Client: The target is small nuclear ribonucleoprotein F: MSSLPLNPKPFLNGLTGKPVMVKLKWGMEYKGYLVSVDGYMNMQLANTEEYIDGALSGHLGEVLIRCNNVLYIRGVEEEEEDGEMRE

The starting antibody Fv is: VH: QVQLVQSGAEVKKPGSSVKVSCKASGYTFDNYAISWVRQAPGQGLEYLGIIYLIIDEANYNEKFKGRVTITADKSTSTAYMELSSLRSEDTAVYYCARHSSLLVYIVKDELVWGQGTMVTVSS VL: DVVMTQSPLSLPVTLGQPASISCRSSQSVAKSLGFTFLYWFQQRPGQSPRRLIYKVSNRDSGVPDRFSGSGSGTDFTLKISRVEAEDVGVYYCMQDDEGIWTFGQGTKLEIK

Predicted starting complex, target first:
Amino acid sequence: MSSLPLNPKPFLNGLTGKPVMVKLKWGMEYKGYLVSVDGYMNMQLANTEEYIDGALSGHLGEVLIRCNNVLYIRGVEEEEEDGEMRE
Amino acid sequence: QVQLVQSGAEVKKPGSSVKVSCKASGYTFDNYAISWVRQAPGQGLEYLGIIYLIIDEANYNEKFKGRVTITADKSTSTAYMELSSLRSEDTAVYYCARHSSLLVYIVKDELVWGQGTMVTVSS
Amino acid sequence: DVVMTQSPLSLPVTLGQPASISCRSSQSVAKSLGFTFLYWFQQRPGQSPRRLIYKVSNRDSGVPDRFSGSGSGTDFTLKISRVEAEDVGVYYCMQDDEGIWTFGQGTKLEIK
């Protein structure tokens, strides 16, 4: 209980309603719209796609991601018609 | 489409072991968990355990106290459940089921069960 | 250890009448982001279990609207507004706590 506090909540609130890419500690990535974040930094994503080694592996829809599994999260550009870069 | 196909029925003697297979297709096997559940004739559903494939770890119902071993072979997308020191009360249909990933909970997930494997333990 | 207790264990119902099944958990059911991980399953005779309701009140695909779920905390209910012959079977509640499943004992629904 003596570790430095981490409070990424304001950063995540700024991403709410926007497309994000969430990378887990094991390497898989989830791209979707950040719907909500709770007080423990767990995240709800909508229209979520799963990526393995950079390749789309599935469409998961609405998912909940535990913060303990997250390596990082970043904002991404909204997806346009096919042929646009997606990150 | 997600599919789990289990090995065929088995008849075993008390004191022996059984190993049931569960072959998965239609999804990225390594990213999801496989649970095992059994049902004795006329009885309810009983959780045996789970294997979390991404971290290659298993968790077991304490009731079975080291008699159950759950493993997987990622190269064949197949999970296995082995139950040792069989008793007559282990007679049951054994099911595998694909979980949502331990890492994410899919709110409207596709829940897929295997067809079940009857294991009969008798002398 | 969580215990899920169903009531009643046997439920004879007249065709076309409503049915109600209670599920009580010894501890608050696992919850995240406003979702409570409580599920209802149906098992018809001779078949694998089928999920009816996920996350307390959401009907799975292909489940008739006569099935509904409700509840919170430790007390949950599955209702069938008008029982049909195909509804005969055993109904289970289940908590999913990060992949650890705890089932209720089951409620056997029969047409009387």

Consultant: All structures and mutation effects here are inferred from computational predictions, not measured.

Client: Numbering each chain sequentially, is the antibody predicted to bind better with light Glu98Trp?

Consultant: No, about the same. In CDR-L3, Glu98 forms a salt bridge with target Arg66. Tryptophan gives up the charge pairing but still rests against the arginine, while light Ser32 gains a hydrogen bond to target Asp38, which may compensate. The starting design remains the current lead.

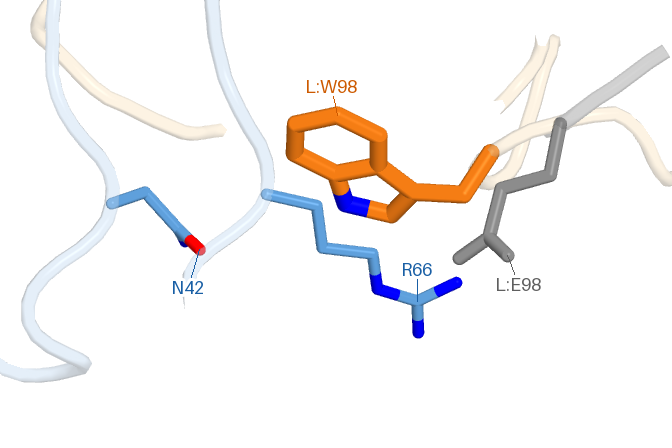
Light Glu98Trp near target Asn42 and Arg66, with the old side chain gray, the new one orange and target residues blue. Throughout, dashed lines are the polar contacts of just the one model drawn; some don't hold up in repeat predictions, and the text doesn't count them.

Client: Up, down or flat: how does heavy Val107His affect predicted binding?

Consultant: Down, sharply. In CDR-H3, Val107 makes a backbone-to-backbone hydrogen bond with target Glu62 and packs against Glu62 and Leu64. The histidine variant cannot be placed reliably, so its contacts are unknown. A larger, more polar ring may fit poorly so close to the target's strand.

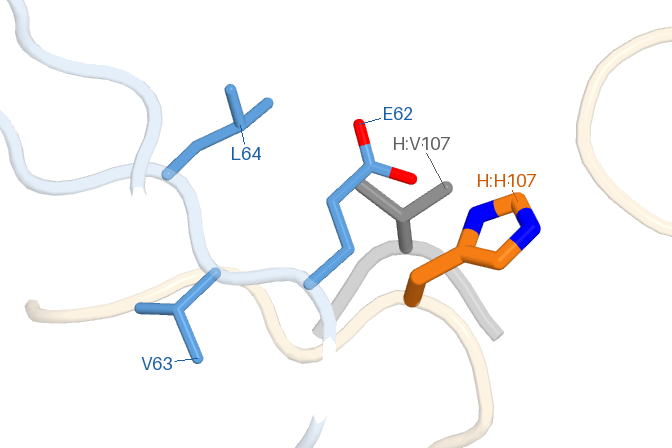
Heavy Val107His beside target Glu62, Val63 and Leu64.

Client: Does heavy Tyr105Ile improve modelled binding, or is it a liability?

Consultant: It improves it greatly, and this variant becomes the current lead. Both residues at this CDR-H3 position pair with the backbone of target Leu64 and pack against that residue. Elsewhere, light Glu98 loses its packing on target Arg66. These contacts don't explain the gain.

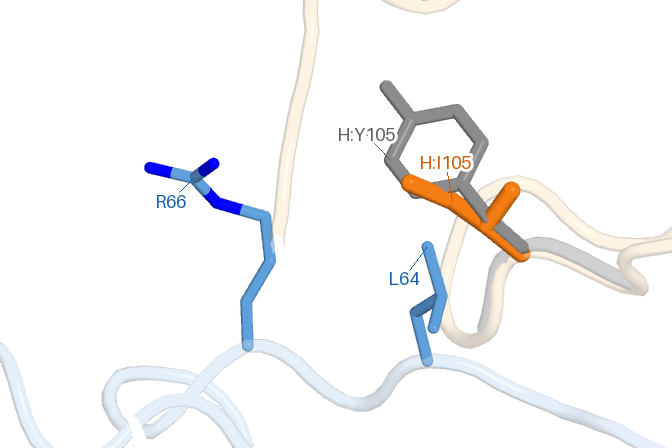
Heavy Tyr105Ile beside target Leu64 and Arg66.

Client: Is light Phe37Trp enhancing, neutral or detrimental for predicted affinity?

Consultant: Strongly detrimental. Phe37, in CDR-L1, lies against target Leu64, whereas tryptophan leaves no dependable model of the complex. Both are aromatic, so the likely difficulty is fitting a larger double ring among the side chains around Leu64. Phenylalanine stays.

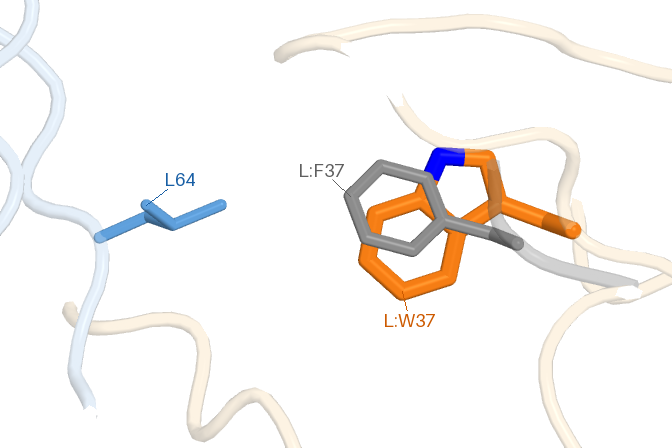
Light Phe37Trp beside target Leu64.

Client: Suppose heavy Ile54Trp is introduced. What is expected to happen to binding?

Consultant: Probably little change. In the current lead, this CDR-H2 residue leans on target Trp26, and tryptophan does too. Heavy Thr28 picks up target Ile52, but heavy Val107 loses target Leu64, and light Leu33 loses target Asp38 and Met43. The extra bulk seems only to redistribute contacts, so isoleucine stays.

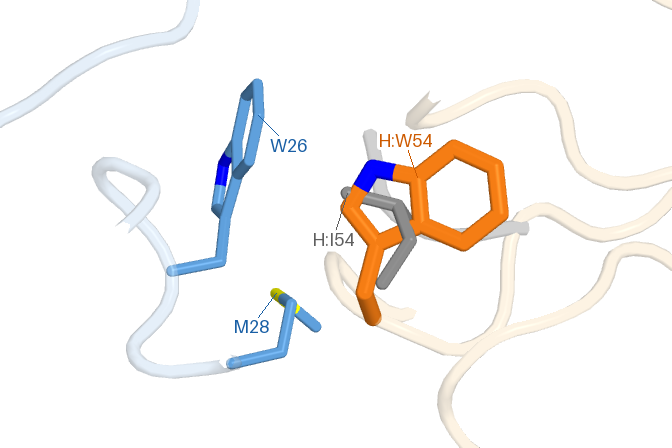
Heavy Ile54Trp near target Trp26 and Met28.

Client: Does heavy Tyr52Ile raise, lower or preserve computed binding?

Consultant: It raises it, and the mutation joins the current lead. Neither residue at this CDR-H2 position touches the target consistently, so contacts offer no explanation. An indirect effect on the loop carrying heavy Ile54 and Ile55 is possible.

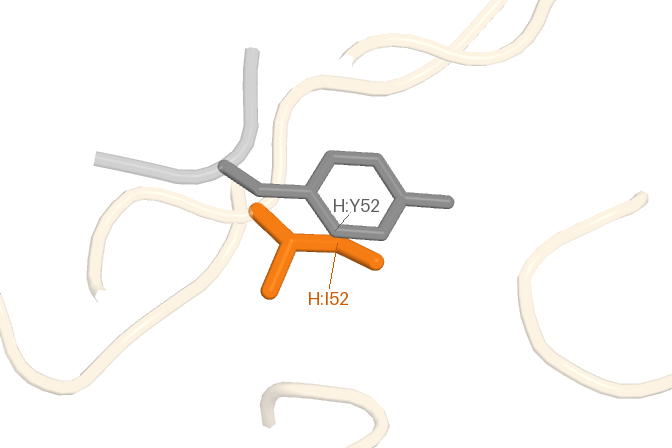
Heavy Tyr52Ile, with no target residue close enough to be drawn.

Client: Is the antibody predicted to bind better with light Leu33Thr?

Consultant: No, far worse. From CDR-L1, Leu33 reaches across target Val37, Asp38, Asn42, Met43, Gln44 and Leu64. Threonine merely grazes Leu64. It is shorter and more polar, and probably cannot cover the surface that leucine buries. Leucine stays.

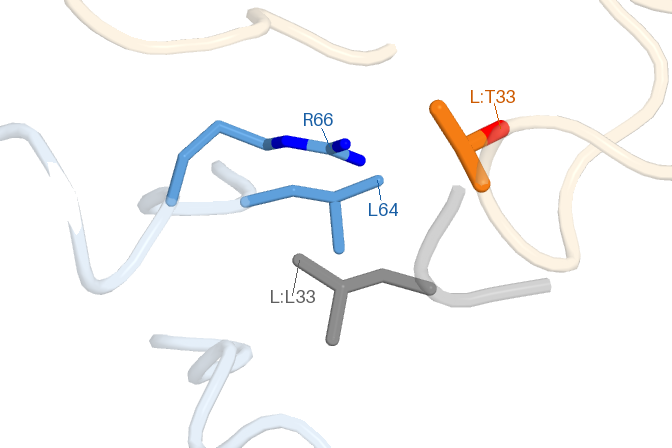
Light Leu33Thr near target Leu64 and Arg66, with the old binder overlaid on the new pose.

Client: Up, down or flat: where does light Ser32Leu take modelled binding?

Consultant: Up, making this variant the current lead. Serine at this CDR-L1 position hardly reaches target Leu64, while leucine settles against target Asn42, Leu64 and Arg66. Polar residues such as arginine also offer carbon surface for a nonpolar side chain to cover. That added packing appears to outweigh light Leu33 losing target Val37.

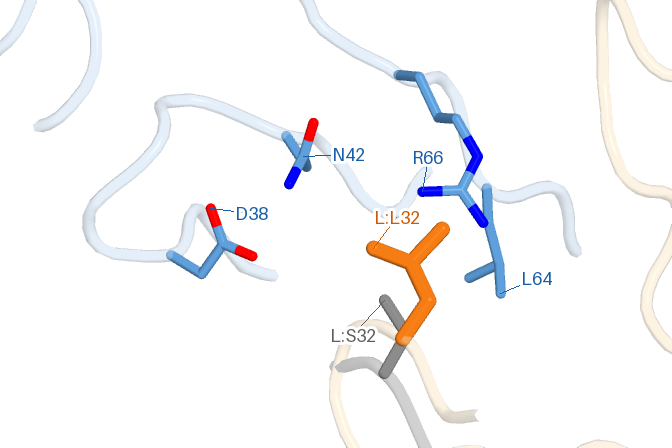
Light Ser32Leu among target Asp38, Asn42, Leu64 and Arg66.

Client: Does light Leu32Asp improve predicted binding, or is it a liability?

Consultant: It's a serious liability. Aspartate forms a salt bridge with target Arg66 but gives up leucine's packing. Light Leu33 also loses target Met43 and Gln44, and light Phe37 loses target Leu64, although heavy Asn31 gains target Ile52. A charge pair seems a poor substitute for nonpolar bulk here.

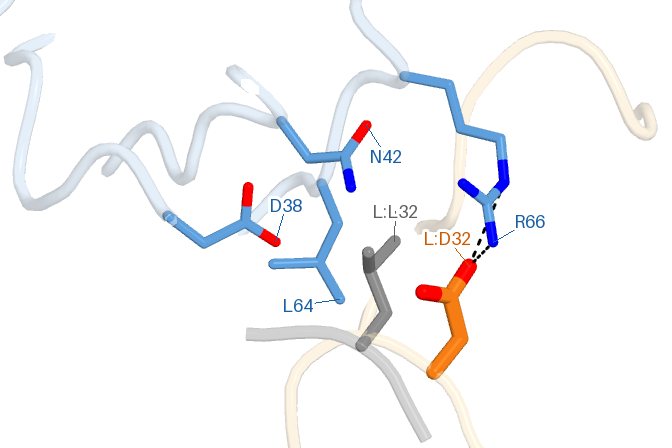
Light Leu32Asp among target Asp38, Asn42, Leu64 and Arg66.

Client: How would you classify heavy Ile105Val for computed affinity: enhancing, neutral or detrimental?

Consultant: Neutral. Valine keeps both the backbone hydrogen bond and the packing with target Leu64. It branches like isoleucine but is one carbon smaller, which suggests that carbon contributes little. The current lead keeps isoleucine.

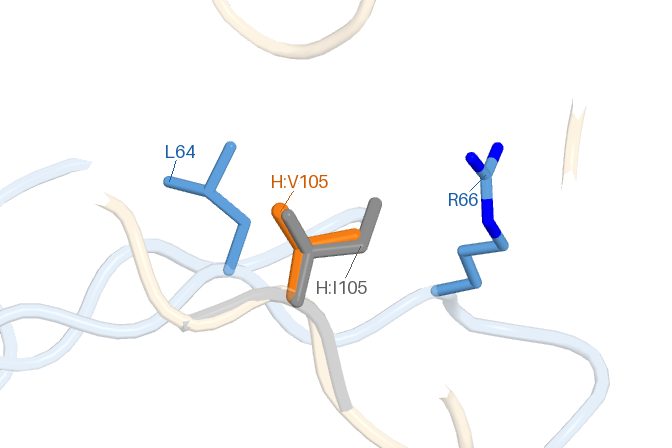
Heavy Ile105Val beside target Leu64 and Arg66.

Client: Suppose the mutation is light Leu32Gly. What happens to predicted binding?

Consultant: It weakens a great deal. Without a side chain, glycine only brushes target Leu64, and the packing on target Asn42 and Arg66 disappears. Light Glu98 also stops packing against Arg66, while heavy Asn31 gains target Ile52. Serine, aspartate and glycine all trail leucine, which points to the value of filling this space.

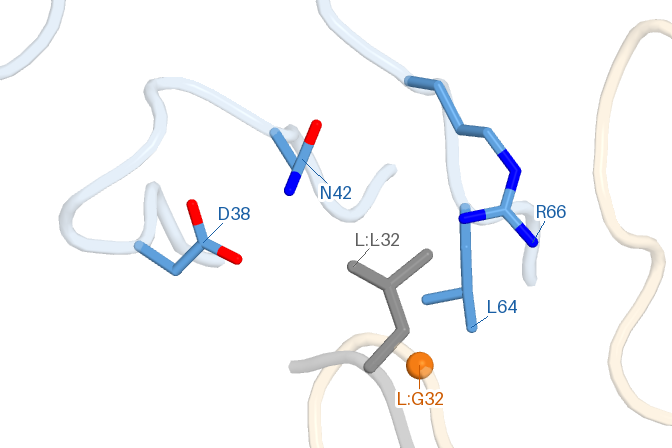
Light Leu32Gly among target Asp38, Asn42, Leu64 and Arg66.

Client: Is heavy Ile106Val expected to raise, lower or preserve binding?

Consultant: Preserve it. Either side chain at this CDR-H3 position sits against target Leu60, so the smaller one apparently suffices for that hydrophobic contact. The current lead is unchanged.

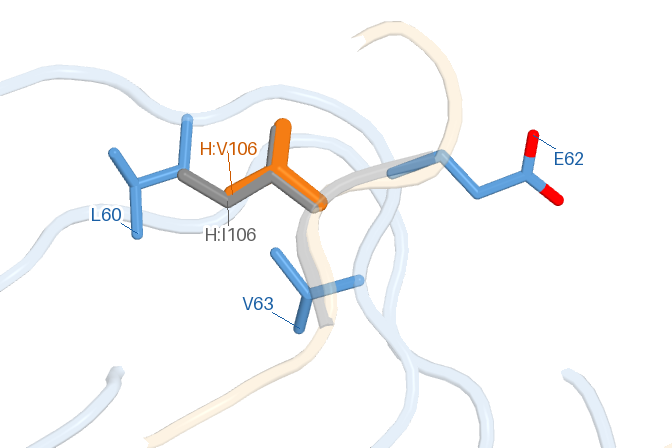
Heavy Ile106Val near target Leu60, Glu62 and Val63.

Client: Does heavy Leu103Ile give better modelled binding?

Consultant: No, about the same. Both isomers at this CDR-H3 position touch target Trp26 and make a backbone hydrogen bond to target Asn69. Isoleucine adds packing on Asn69, and light Leu33 regains target Val37, yet the additions bring no clear benefit. Leucine stays.

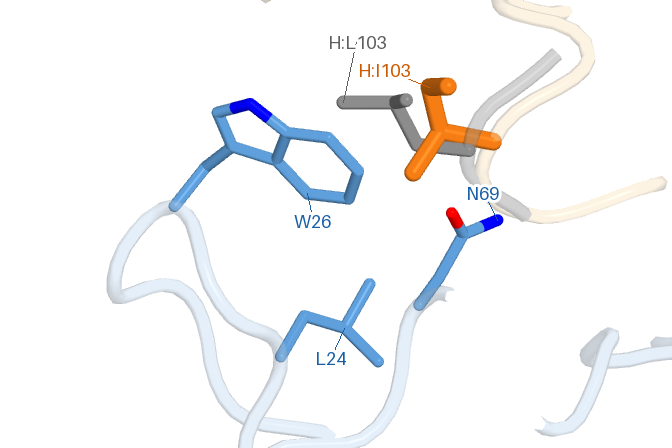
Heavy Leu103Ile near target Leu24, Trp26 and Asn69.

Client: Is predicted binding up, down or flat with light Glu98Asp?

Consultant: Flat, so glutamate stays. The shorter aspartate keeps the salt bridge to target Arg66 but loses the packing against it. Tryptophan makes the opposite trade in the starting design with a similar result, so neither interaction looks essential by itself.

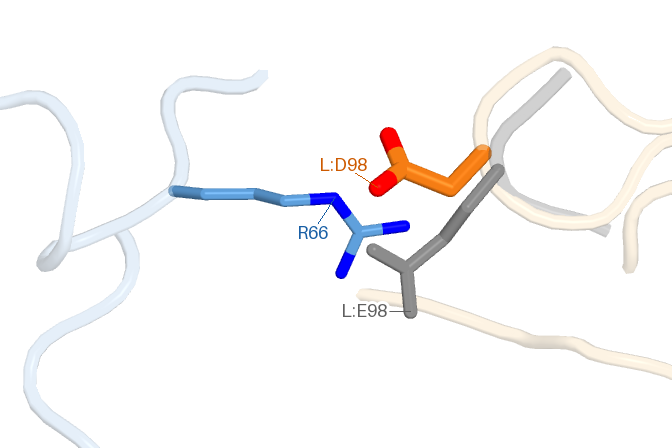
Light Glu98Asp beside target Arg66.

Client: Does heavy Asn31Ile improve computed binding, or is it a liability?

Consultant: Neither; it's neutral. In CDR-H1, Asn31 skims target Ile52 and Ser57, while isoleucine makes a firmer hydrophobic contact with that Ile52. The spot may be too peripheral to matter much, and asparagine stays.

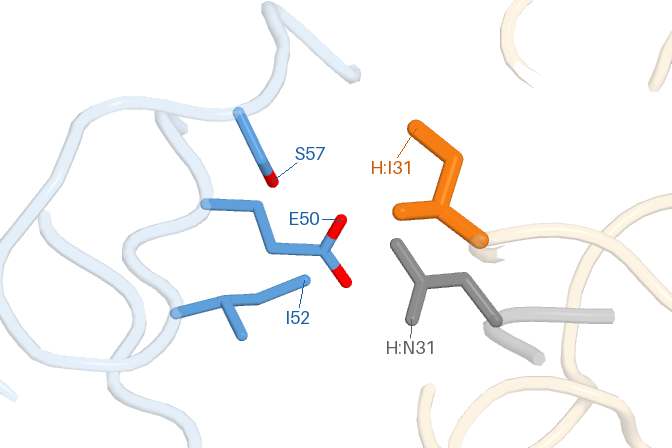
Heavy Asn31Ile near target Glu50, Ile52 and Ser57.

Client: Is heavy Ile105Tyr enhancing, neutral or detrimental for predicted affinity?

Consultant: Neutral, so isoleucine stays. Tyrosine retains the backbone bond and packing with target Leu64 and also reaches target Arg66, while light Phe37 loses Leu64. This reverses a mutation that brings a large gain in the starting design. The current lead now also carries heavy Ile52 and light Leu32, so the preference may depend on that background, though the contacts don't show why.

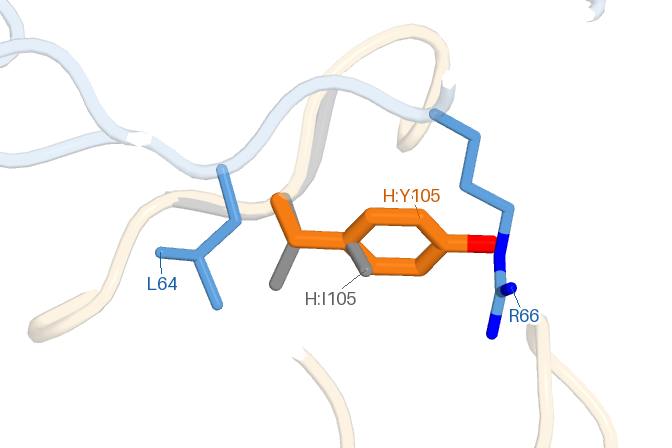
Heavy Ile105Tyr beside target Leu64 and Arg66.

Client: Which design ranks best overall?

Consultant: The one combining heavy Tyr52Ile/Tyr105Ile with light Ser32Leu: VH: QVQLVQSGAEVKKPGSSVKVSCKASGYTFDNYAISWVRQAPGQGLEYLGIIILIIDEANYNEKFKGRVTITADKSTSTAYMELSSLRSEDTAVYYCARHSSLLVIIVKDELVWGQGTMVTVSS VL: DVVMTQSPLSLPVTLGQPASISCRSSQSVAKLLGFTFLYWFQQRPGQSPRRLIYKVSNRDSGVPDRFSGSGSGTDFTLKISRVEAEDVGVYYCMQDDEGIWTFGQGTKLEIK

It is predicted to bind far better than the start, and its interface is modelled with confidence.

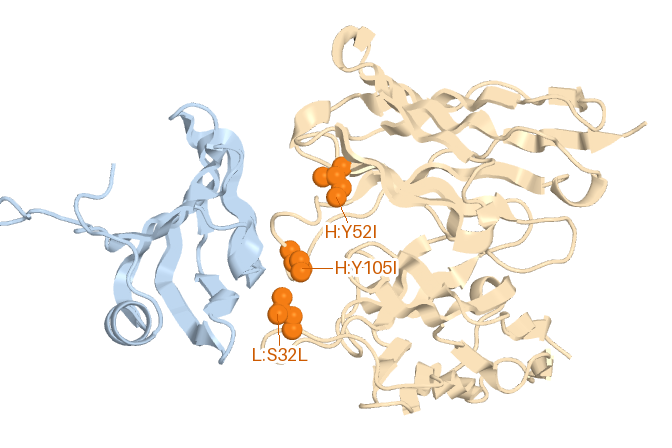
The whole final complex, with the target pale blue, the binder pale orange and side chains that differ from the start as orange spheres.

Client: What does this target want from a binder?

Consultant: The predictions favor backbone pairing surrounded by well-fitted hydrophobic side chains. Heavy 105 and 107 hydrogen-bond to the target strand at Leu64 and Glu62. Heavy 107 suits compact valine, while heavy 105 accepts isoleucine, valine or tyrosine in the final background. Aliphatic residues at heavy 103, 104 and 106 cover target Trp26, Tyr30, Leu60, Val63 and Ile65, and heavy Ile54 and Ile55 meet target Met28 and Trp26. Heavy 52 favors isoleucine over tyrosine despite lacking steady contact.

On the light chain, the predictions favor leucines at 32 and 33, which join Phe35 and Phe37 around target Leu64. Light 98, beside target Arg66, is more tolerant. They argue against small or polar residues at light 32 and 33, tryptophan at light 37 and histidine at heavy 107.